# Mutating a minibinder against a SAM-dependent methyltransferase

The binder covers a largely hydrophobic surface of a SAM-dependent methyltransferase from Pseudomonadota, made up of β-strands, aromatic loops and the side of a helix. Nothing is measured in a lab: both the structures and the outcomes are computed.

Target sequence: MRGFDPSEEMLDYCRKACSARSLEGRLSRQTFESFSYDASFAAIVVPLGSFQLTTDVAAAKAVLHRFFDHLAPDGRLMIDLDAIGGFLGEGGRVRSWTTEDGDLLTLTDTRVSTDYVAQTTVTHLRYELWKDTKLADTELELFSLRWWGVEEFAMALREAGFVDVVISGDYRYSEALAKGCETISFEARRPQ

Starting binder, 64 residues: MSEIEELLEKLRKYLKEVLDEDYDEVIEKIIEILYEPEKLGKSSGRGLVILIEKDPEIVEILES

Here is the predicted structure of the unmutated complex.
């Protein structure tokens, strides 16, 4: 198994998780637009909305072609997308955790723009670390996503050469999509 | 079970349907990778792509 993630912290974590399984050194710092491997793979998995981070449509479509080129004949692609309902809601979300030392870590996301023509959102992710009720550290991350229509994405997959597109809601394999589903998963195949 | 743990259990079952062969060890590794960053509260706004090799290459990995 090989994986890539542009975050240096995520790469370090993945290396630790892989070292006991003889997978060490198969993770690399590459981007969706620039990755390259000499091998053809049996499957490619892009989980939990990761593909939506590529907000330029032409770039996103080029990434799909790159996935196709890296798959062996009969190879499979699996991509998760967030359902459009999650992009249309305006409710901010606050998540919190208590560390082992009793500190409080919070994450507040704030939707600061929605562009219905480009189909993009910009969200502020504000991290706060609290020690003894005092703010000890904070970080702000700008977070952009592009949503896809279900048929829009299926068409993009077929344009890249994929066949046998199977669409699933909330990980219920091949069942009809419920209008309230939150995750839409696409399985597609590179033809023989 | 937290919301993220429930989501990852559903993802595990889904991946077992998608993959033609018994990739149970690979699937478990995928779940493990996804779980730990979320558990630690680190930002997961960065993409992850997992590339799964063919069986002959997987056998080579198991022997090393």
């Amino acid at each position: 198994m090989r994986g890539f993630d542009p975050s240096e912290e995520m790469l370090d974590y993945c290396r630790k998780a892989c070292s006991a399984r003889s997978l060490e050194g198969r993770l690399s710092r590459q981007t969706f637009e620039s990755f390259s491997y000499d091998a053809s793979f049996a499957a490619i998995v892009v989980p939990l909305g990761s593909f939506q981070l590529t907000t330029d449509v032409a770039a996103a479509k080029a990434v799909l072609h790159r996935f196709f080129d890296h798959l062996a004949p009969d190879g499979r692609l699996m991509i998760d997308l967030d359902a459009i309902g999650g992009f249309l809601g305006e409710g901010g979300r606050v998540r919190s955790w208590t560390t082992e030392d009793g500190d409080l870590l919070t994450l507040t996301d704030t939707r600061v723009s929605t562009d219905y023509v480009a189909q993009t959102t910009v969200t502020h992710l504000r991290y706060e670390l609290w020690k003894d009720t005092k703010l000890a550290d904070t970080e702000l991350e700008l977070f952009s996503l592009r949503w896809w229509g279900v048929e829009e994405f299926a068409m993009a997959l077929r344009e890249a050469g994929f066949v046998d597109v199977v669409i699933s809601g909330d990980y219920r394999y091949s069942e009809a999509l419920a209008k309230g589903c939150e995750t839409i998963s696409f399985e597609a195949r590179r033809p023989q | 079970m937290s919301e993220i743990e429930e989501l990852l259990e559903k993802l595990r079952k889904y991946l077992k349907e998608v993959l033609d062969e018994d990739y149970d060890e690979v699937i478990e590794k995928i779940i493990e990778i996804l779980y730990e960053p979320e558990k630690l509260g680190k930002s997961s706004g960065r993409g992850l792509v997992i590339l799964i090799e063919k069986d002959p290459e997987i056998v080579e990995i198991l022997e090393s």

At the start, the binder's first helix rests on target M78, Y171 and Y173, its second helix reaches target Y13 and L48, and its first strand pairs with the target backbone. Mutations always refer to the binder. Each round is built on, and compared with, the reference: the best design so far.

## Round 1: E36D/I50S

When you put E36D/I50S into the binder, predicted affinity falls. The shorter D36 loses the hydrogen bond and packing that E36 makes with target Y13. S50 keeps the backbone bond to target V45 but no longer touches target M1. The pose shifts, and either loss could matter.

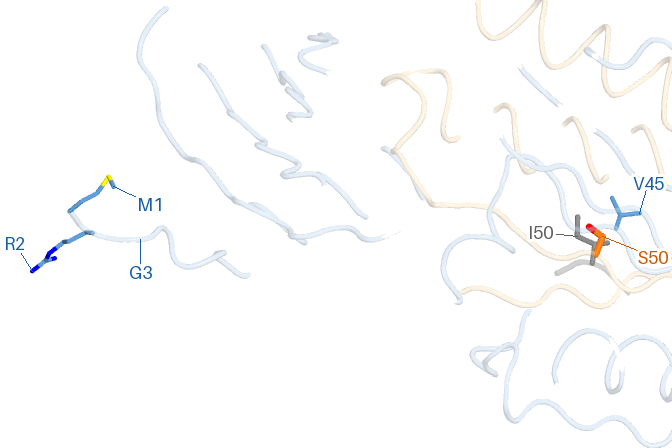
I50S near target M1 and V45, with the old side chain gray, the new one orange and target residues blue. Throughout, dashed lines are the polar contacts of just the one model drawn; the text counts only contacts that most of the models share.

## Round 2: E3W/S43N/I61W

For the E3W/S43N/I61W variant, binding probably deteriorates sharply. In the reference, E3 forms a salt bridge with target R93, S43 hydrogen-bonds to target E141, and I61 only grazes the target. The variant cannot be placed reliably, so contacts do not explain the drop.

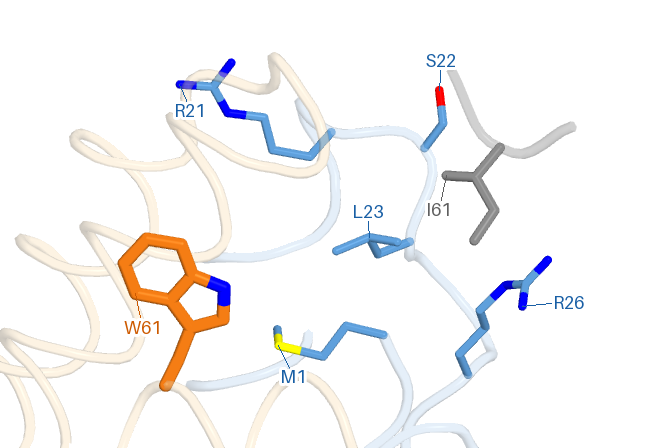
I61W, laid onto the earlier design's pose, near target R21, L23 and R26.

## Round 3: L11I/L15Y

With L11I/L15Y applied, binding is presumably enhanced. Both positions keep their partners: I11 lies on target Y171, and Y15 on target V45 and M78. The pose shifts, bringing binder V18 and L19 onto target M78 while binder Y14 leaves it. The helix may sit better on this hydrophobic patch, though neither mutation is tested alone. The variant becomes the reference.

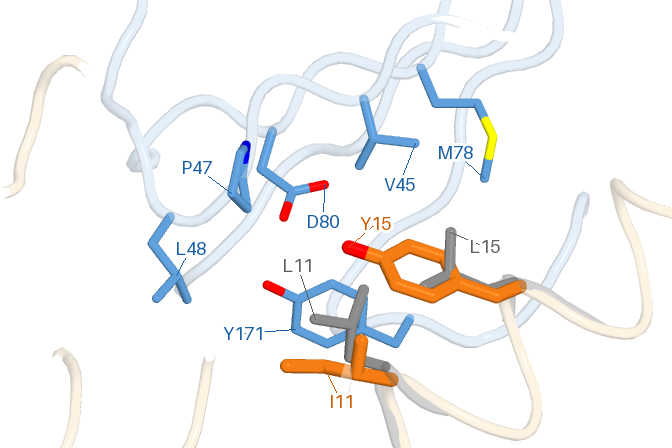
L15Y and L11I with target V45, M78 and Y171.

## Round 4: L51F/L62M

The predicted verdict on L51F/L62M is improved binding. F51 gives up leucine's contacts with target R2 and F4, keeps target Y37, F41 and I44, and adds target F35. L62 has no steady partner, whereas M62 reaches target Q30, T31, F32 and F35. In the shifted pose, a ring and a flexible nonpolar chain plausibly cover this aromatic cluster better. Both mutations carry forward.

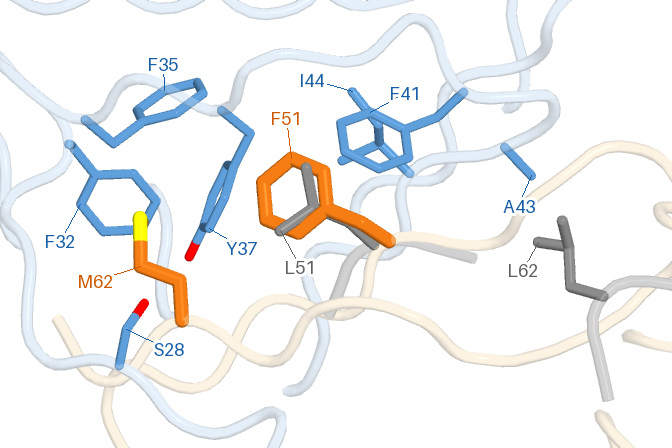
L51F and L62M among target F32, F35, Y37 and F41.

## Round 5: F51Q/S64Q

The F51Q/S64Q variant is expected to bind less tightly than the reference. Q51 loses target F35 and puts a polar amide among hydrophobic side chains, a likely cost. Q64 adds target T31 to serine's contact with target F32, but the pair is dropped.

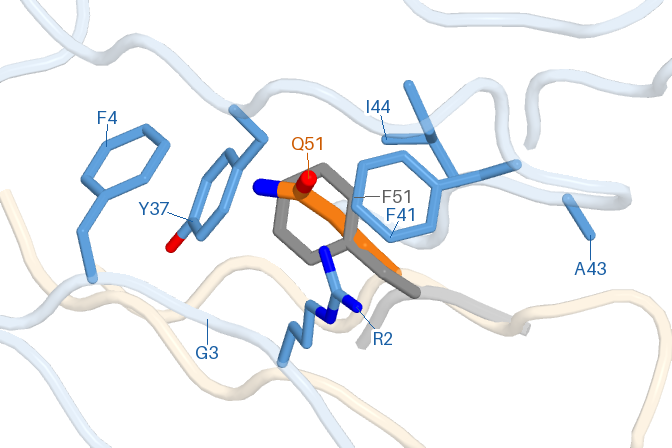
F51Q beside target Y37, F41 and I44.

## Round 6: E17S/E63L/S64Q

The computed outcome of E17S/E63L/S64Q is an improvement. S17 stays on target Y173. L63 gives up glutamate's salt bridge with target R29 and its contact with target L27, but adds packing on target M10 alongside L11. It keeps the backbone bonds to target S28 and Q30 and gains one to R29. Q64 adds target T31 and a hydrogen bond to the backbone of target F32.

Leucine plausibly suits these nonpolar neighbours, though the credit cannot be divided. All three mutations enter the reference. Since S64Q appears here too, F51Q looks the likelier cause of the loss in round 5.

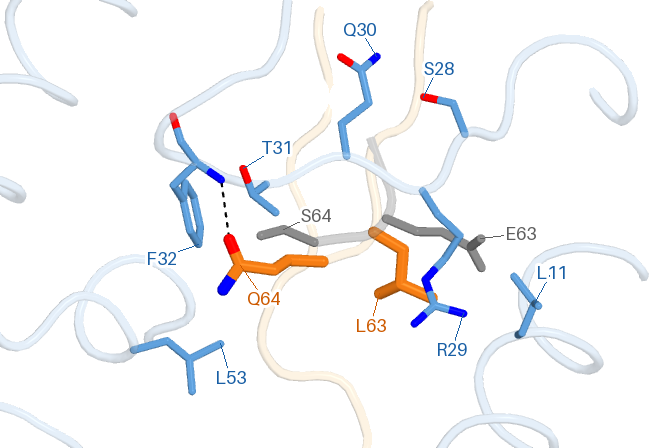
E63L and S64Q along target L11, R29, T31 and F32.

## Round 7: K10M/V49F/F51A

When you put K10M/V49F/F51A into the binder, predicted affinity falls steeply. M10 picks up target R172, and F49 adds target F35 to valine's partners. A51, however, keeps only target F41, losing F35, Y37, I44 and F67. Removing the ring probably leaves the cluster poorly filled, though the other mutations may contribute.

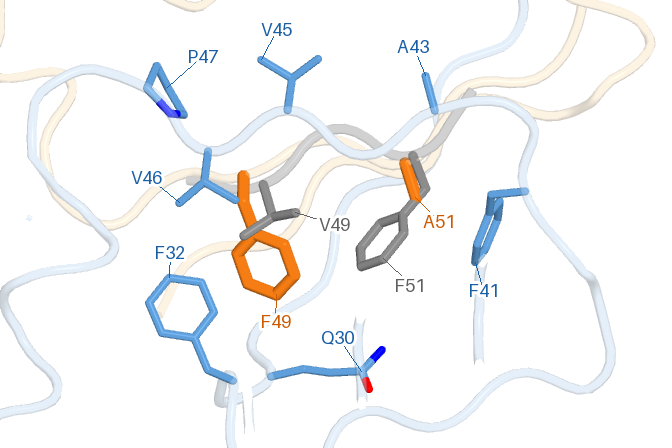
V49F and F51A near target F32, F41 and V46.

## Round 8: F51Y/L63I

For the F51Y/L63I variant, binding probably deteriorates. Y51 keeps target F41 and I44 but loses F35, Y37 and F67, perhaps because its hydroxyl fits poorly. I63 makes no steady contact, losing both leucine's packing and its backbone bonds. Hydrophobicity alone seems insufficient at these positions.

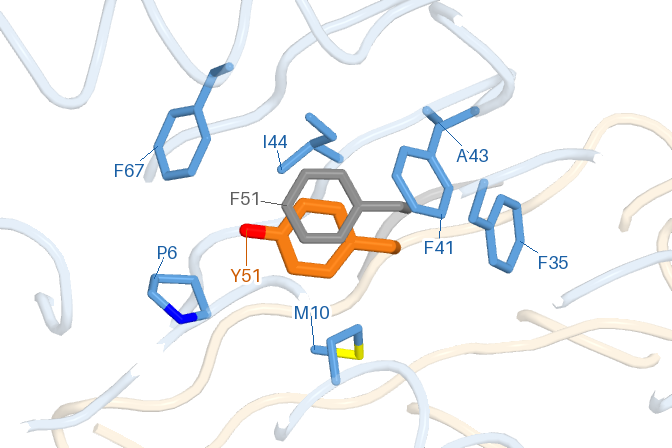
F51Y with target F35, F41, I44 and F67.

## Round 9: K39F/I50M

With K39F/I50M applied, binding is presumably reduced. K39 only brushes target W97, while F39 lies on target M10 and Y13. M50 keeps the backbone bond to target V45. Elsewhere, binder P37 loses target M10 and binder L34 loses target L48, so the new ring may displace existing packing.

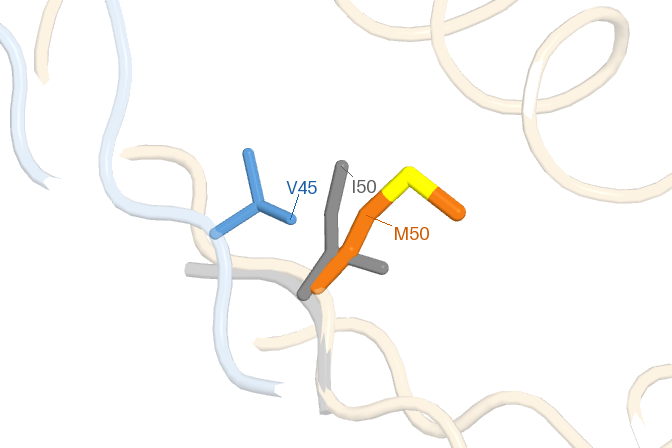
I50M beside target V45.

## Round 10: Y14R/E57Q

The predicted verdict on Y14R/E57Q is greatly reduced binding. Y14 rests on target S168, Y171, Y173 and S185. Of these, R14 keeps only Y173, while gaining target M78, a salt bridge with D80 and a hydrogen bond to the F186 backbone. The pose shifts, and binder S17 and V18 leave target Y173. Position 57 has little contact either way, which points to the lost aromatic ring as the main cost.

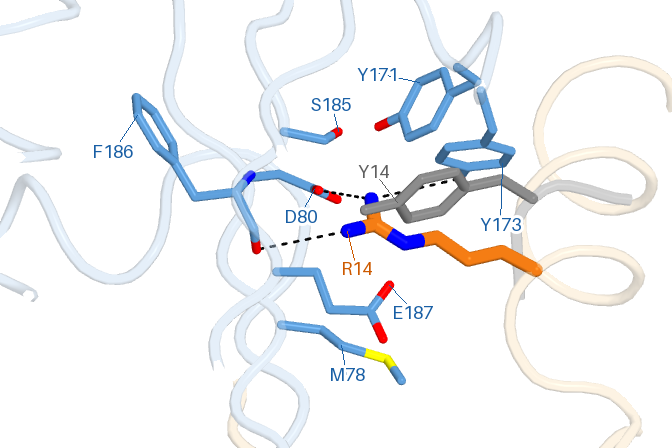
Y14R among target D80, Y171, Y173 and F186.

## Round 11: K42M/V49A

The K42M/V49A variant is expected to bind less tightly than the reference. M42 exchanges lysine's packing on target L48 and salt bridge with target D82 for contact with target M10. V49 nestles against target F32, V46 and F67, a site A49 hardly reaches. Losing either the charge or the nonpolar bulk could explain the result.

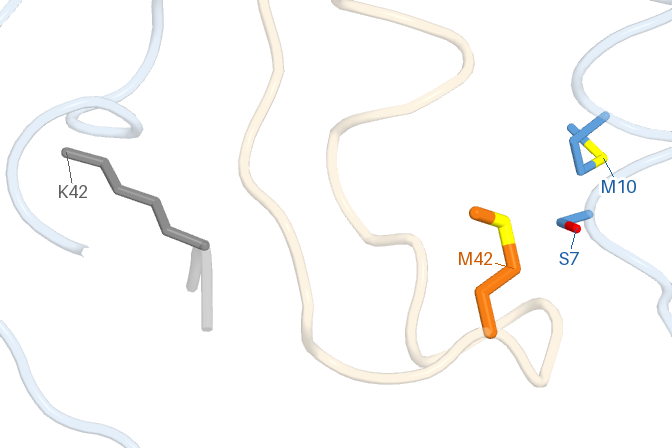
K42M, with the old binder laid onto the new pose, near target S7 and M10.

## Round 12: Y35F/E36R/E60R

The computed outcome of Y35F/E36R/E60R is weaker binding. F35 gains target L48, while R36 loses most of glutamate's contact with target Y13. E60 forms a salt bridge with target R26, whereas R60 puts a like charge beside it. That repulsion may outweigh its new salt bridge with target D38.

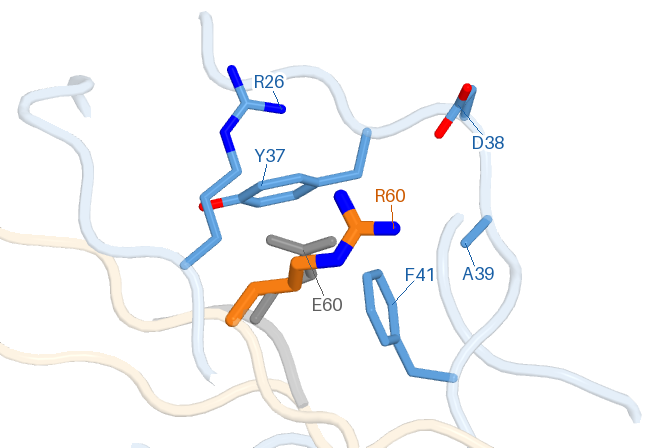
E60R near target R26 and D38.

## Round 13: I33L/L48Y/F51Y

When you put I33L/L48Y/F51Y into the binder, predicted affinity falls. Position 33 goes from faint contact to none that is steady. Y48 keeps target P47 and the backbone bond to target S50 but loses target L48. Y51 again misses target F35 and F67. The pose shifts, and binder E32 loses its salt bridge with target R21, so several causes are possible.

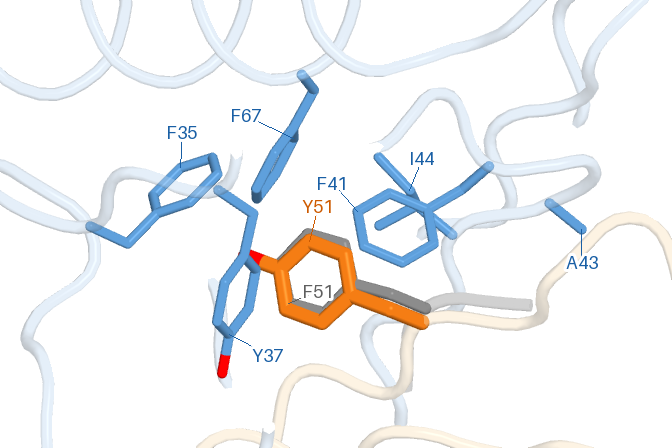
F51Y with target F35, Y37, F41 and F67.

## Round 14: I30G/I52L

For the I30G/I52L variant, binding probably deteriorates a great deal. I30 only grazes target V45, and L52 keeps isoleucine's contacts with target A42 and A43, so the mutated sites' contacts explain little. Glycine may destabilize the second helix, where binder P37 loses target L48 and binder L40 loses target W97.

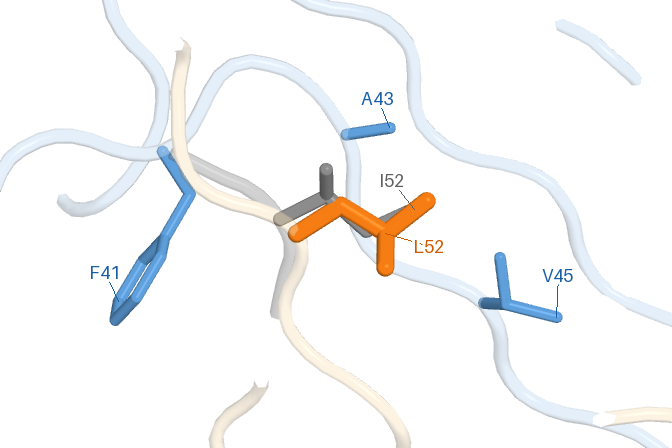
I52L near target F41 and A43.

## Round 15: I11V/Y35F/L63R

With I11V/Y35F/L63R applied, binding is presumably much reduced. V11 still touches target Y171, and F35 again gains target L48. R63 keeps the backbone bonds to target S28 and Q30 but loses packing on target M10, L11 and R29. A positive charge seems ill suited to a nonpolar site bordered by an arginine, though its effect is not isolated.

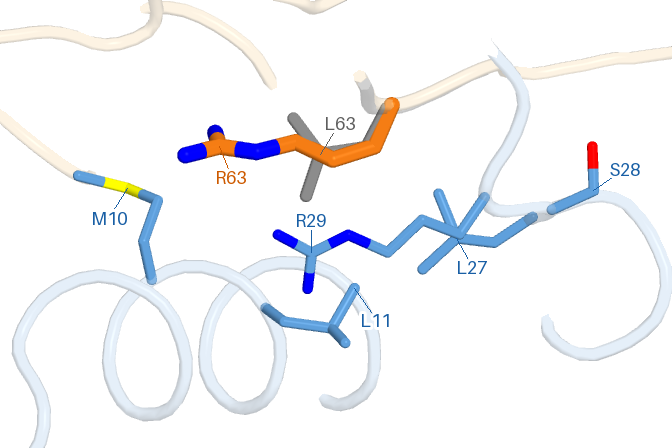
L63R near target M10, L11 and R29.

## Round 16: L63H/Q64N

The predicted verdict on L63H/Q64N is reduced binding. H63 keeps target L11 and the backbone bonds to target S28 and Q30 but loses M10 and R29. The shorter N64 holds target F32 but no longer reaches T31. Thinner packing at the binder's end is a plausible cause.

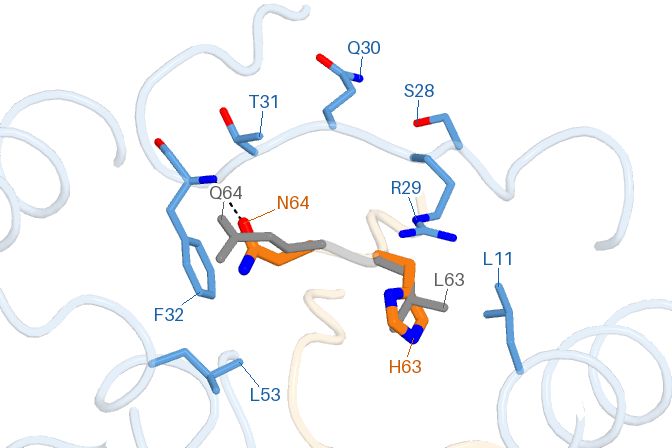
L63H and Q64N along target L11, R29, T31 and F32.

## The final design and what the target wants

The best design is the reference from round 6, carrying L11I/L15Y/E17S/L51F/L62M/E63L/S64Q. It is predicted to bind far better than the start, with a confidently modelled interface.

Final binder: MSEIEELLEKIRKYYKSVLDEDYDEVIEKIIEILYEPEKLGKSSGRGLVIFIEKDPEIVEIMLQ

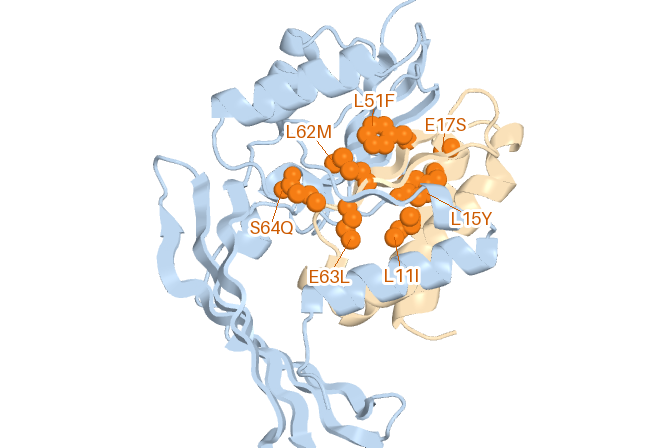
The final complex, with the target pale blue, the binder pale orange and side chains that differ from the start as orange spheres.

Every round changes several residues, so preferences at single positions are inferences. The predictions favor two binder strands that pair with the target backbone and present well-fitting nonpolar side chains. On the first, binder V49 and F51 fill the cluster of target F32, F35, Y37, F41 and F67. On the second, binder M62 covers target F32 and F35, and binder L63 meets target M10 and L11. The terminal Q64 reaches target T31 and F32.

On the first helix, the predictions favor an aromatic Y14 against target Y171 and Y173, flanked by hydrophobic I11 and Y15. They also favor keeping complementary charges: binder K42 by target D82, and binder E60 by target R26.

The changes to avoid are those found in designs predicted to bind less well: small or polar residues at binder position 51, tyrosine included; alanine or phenylalanine at 49; isoleucine, histidine or arginine at 63; arginine at 14 or 60; and glycine at 30, within the second helix.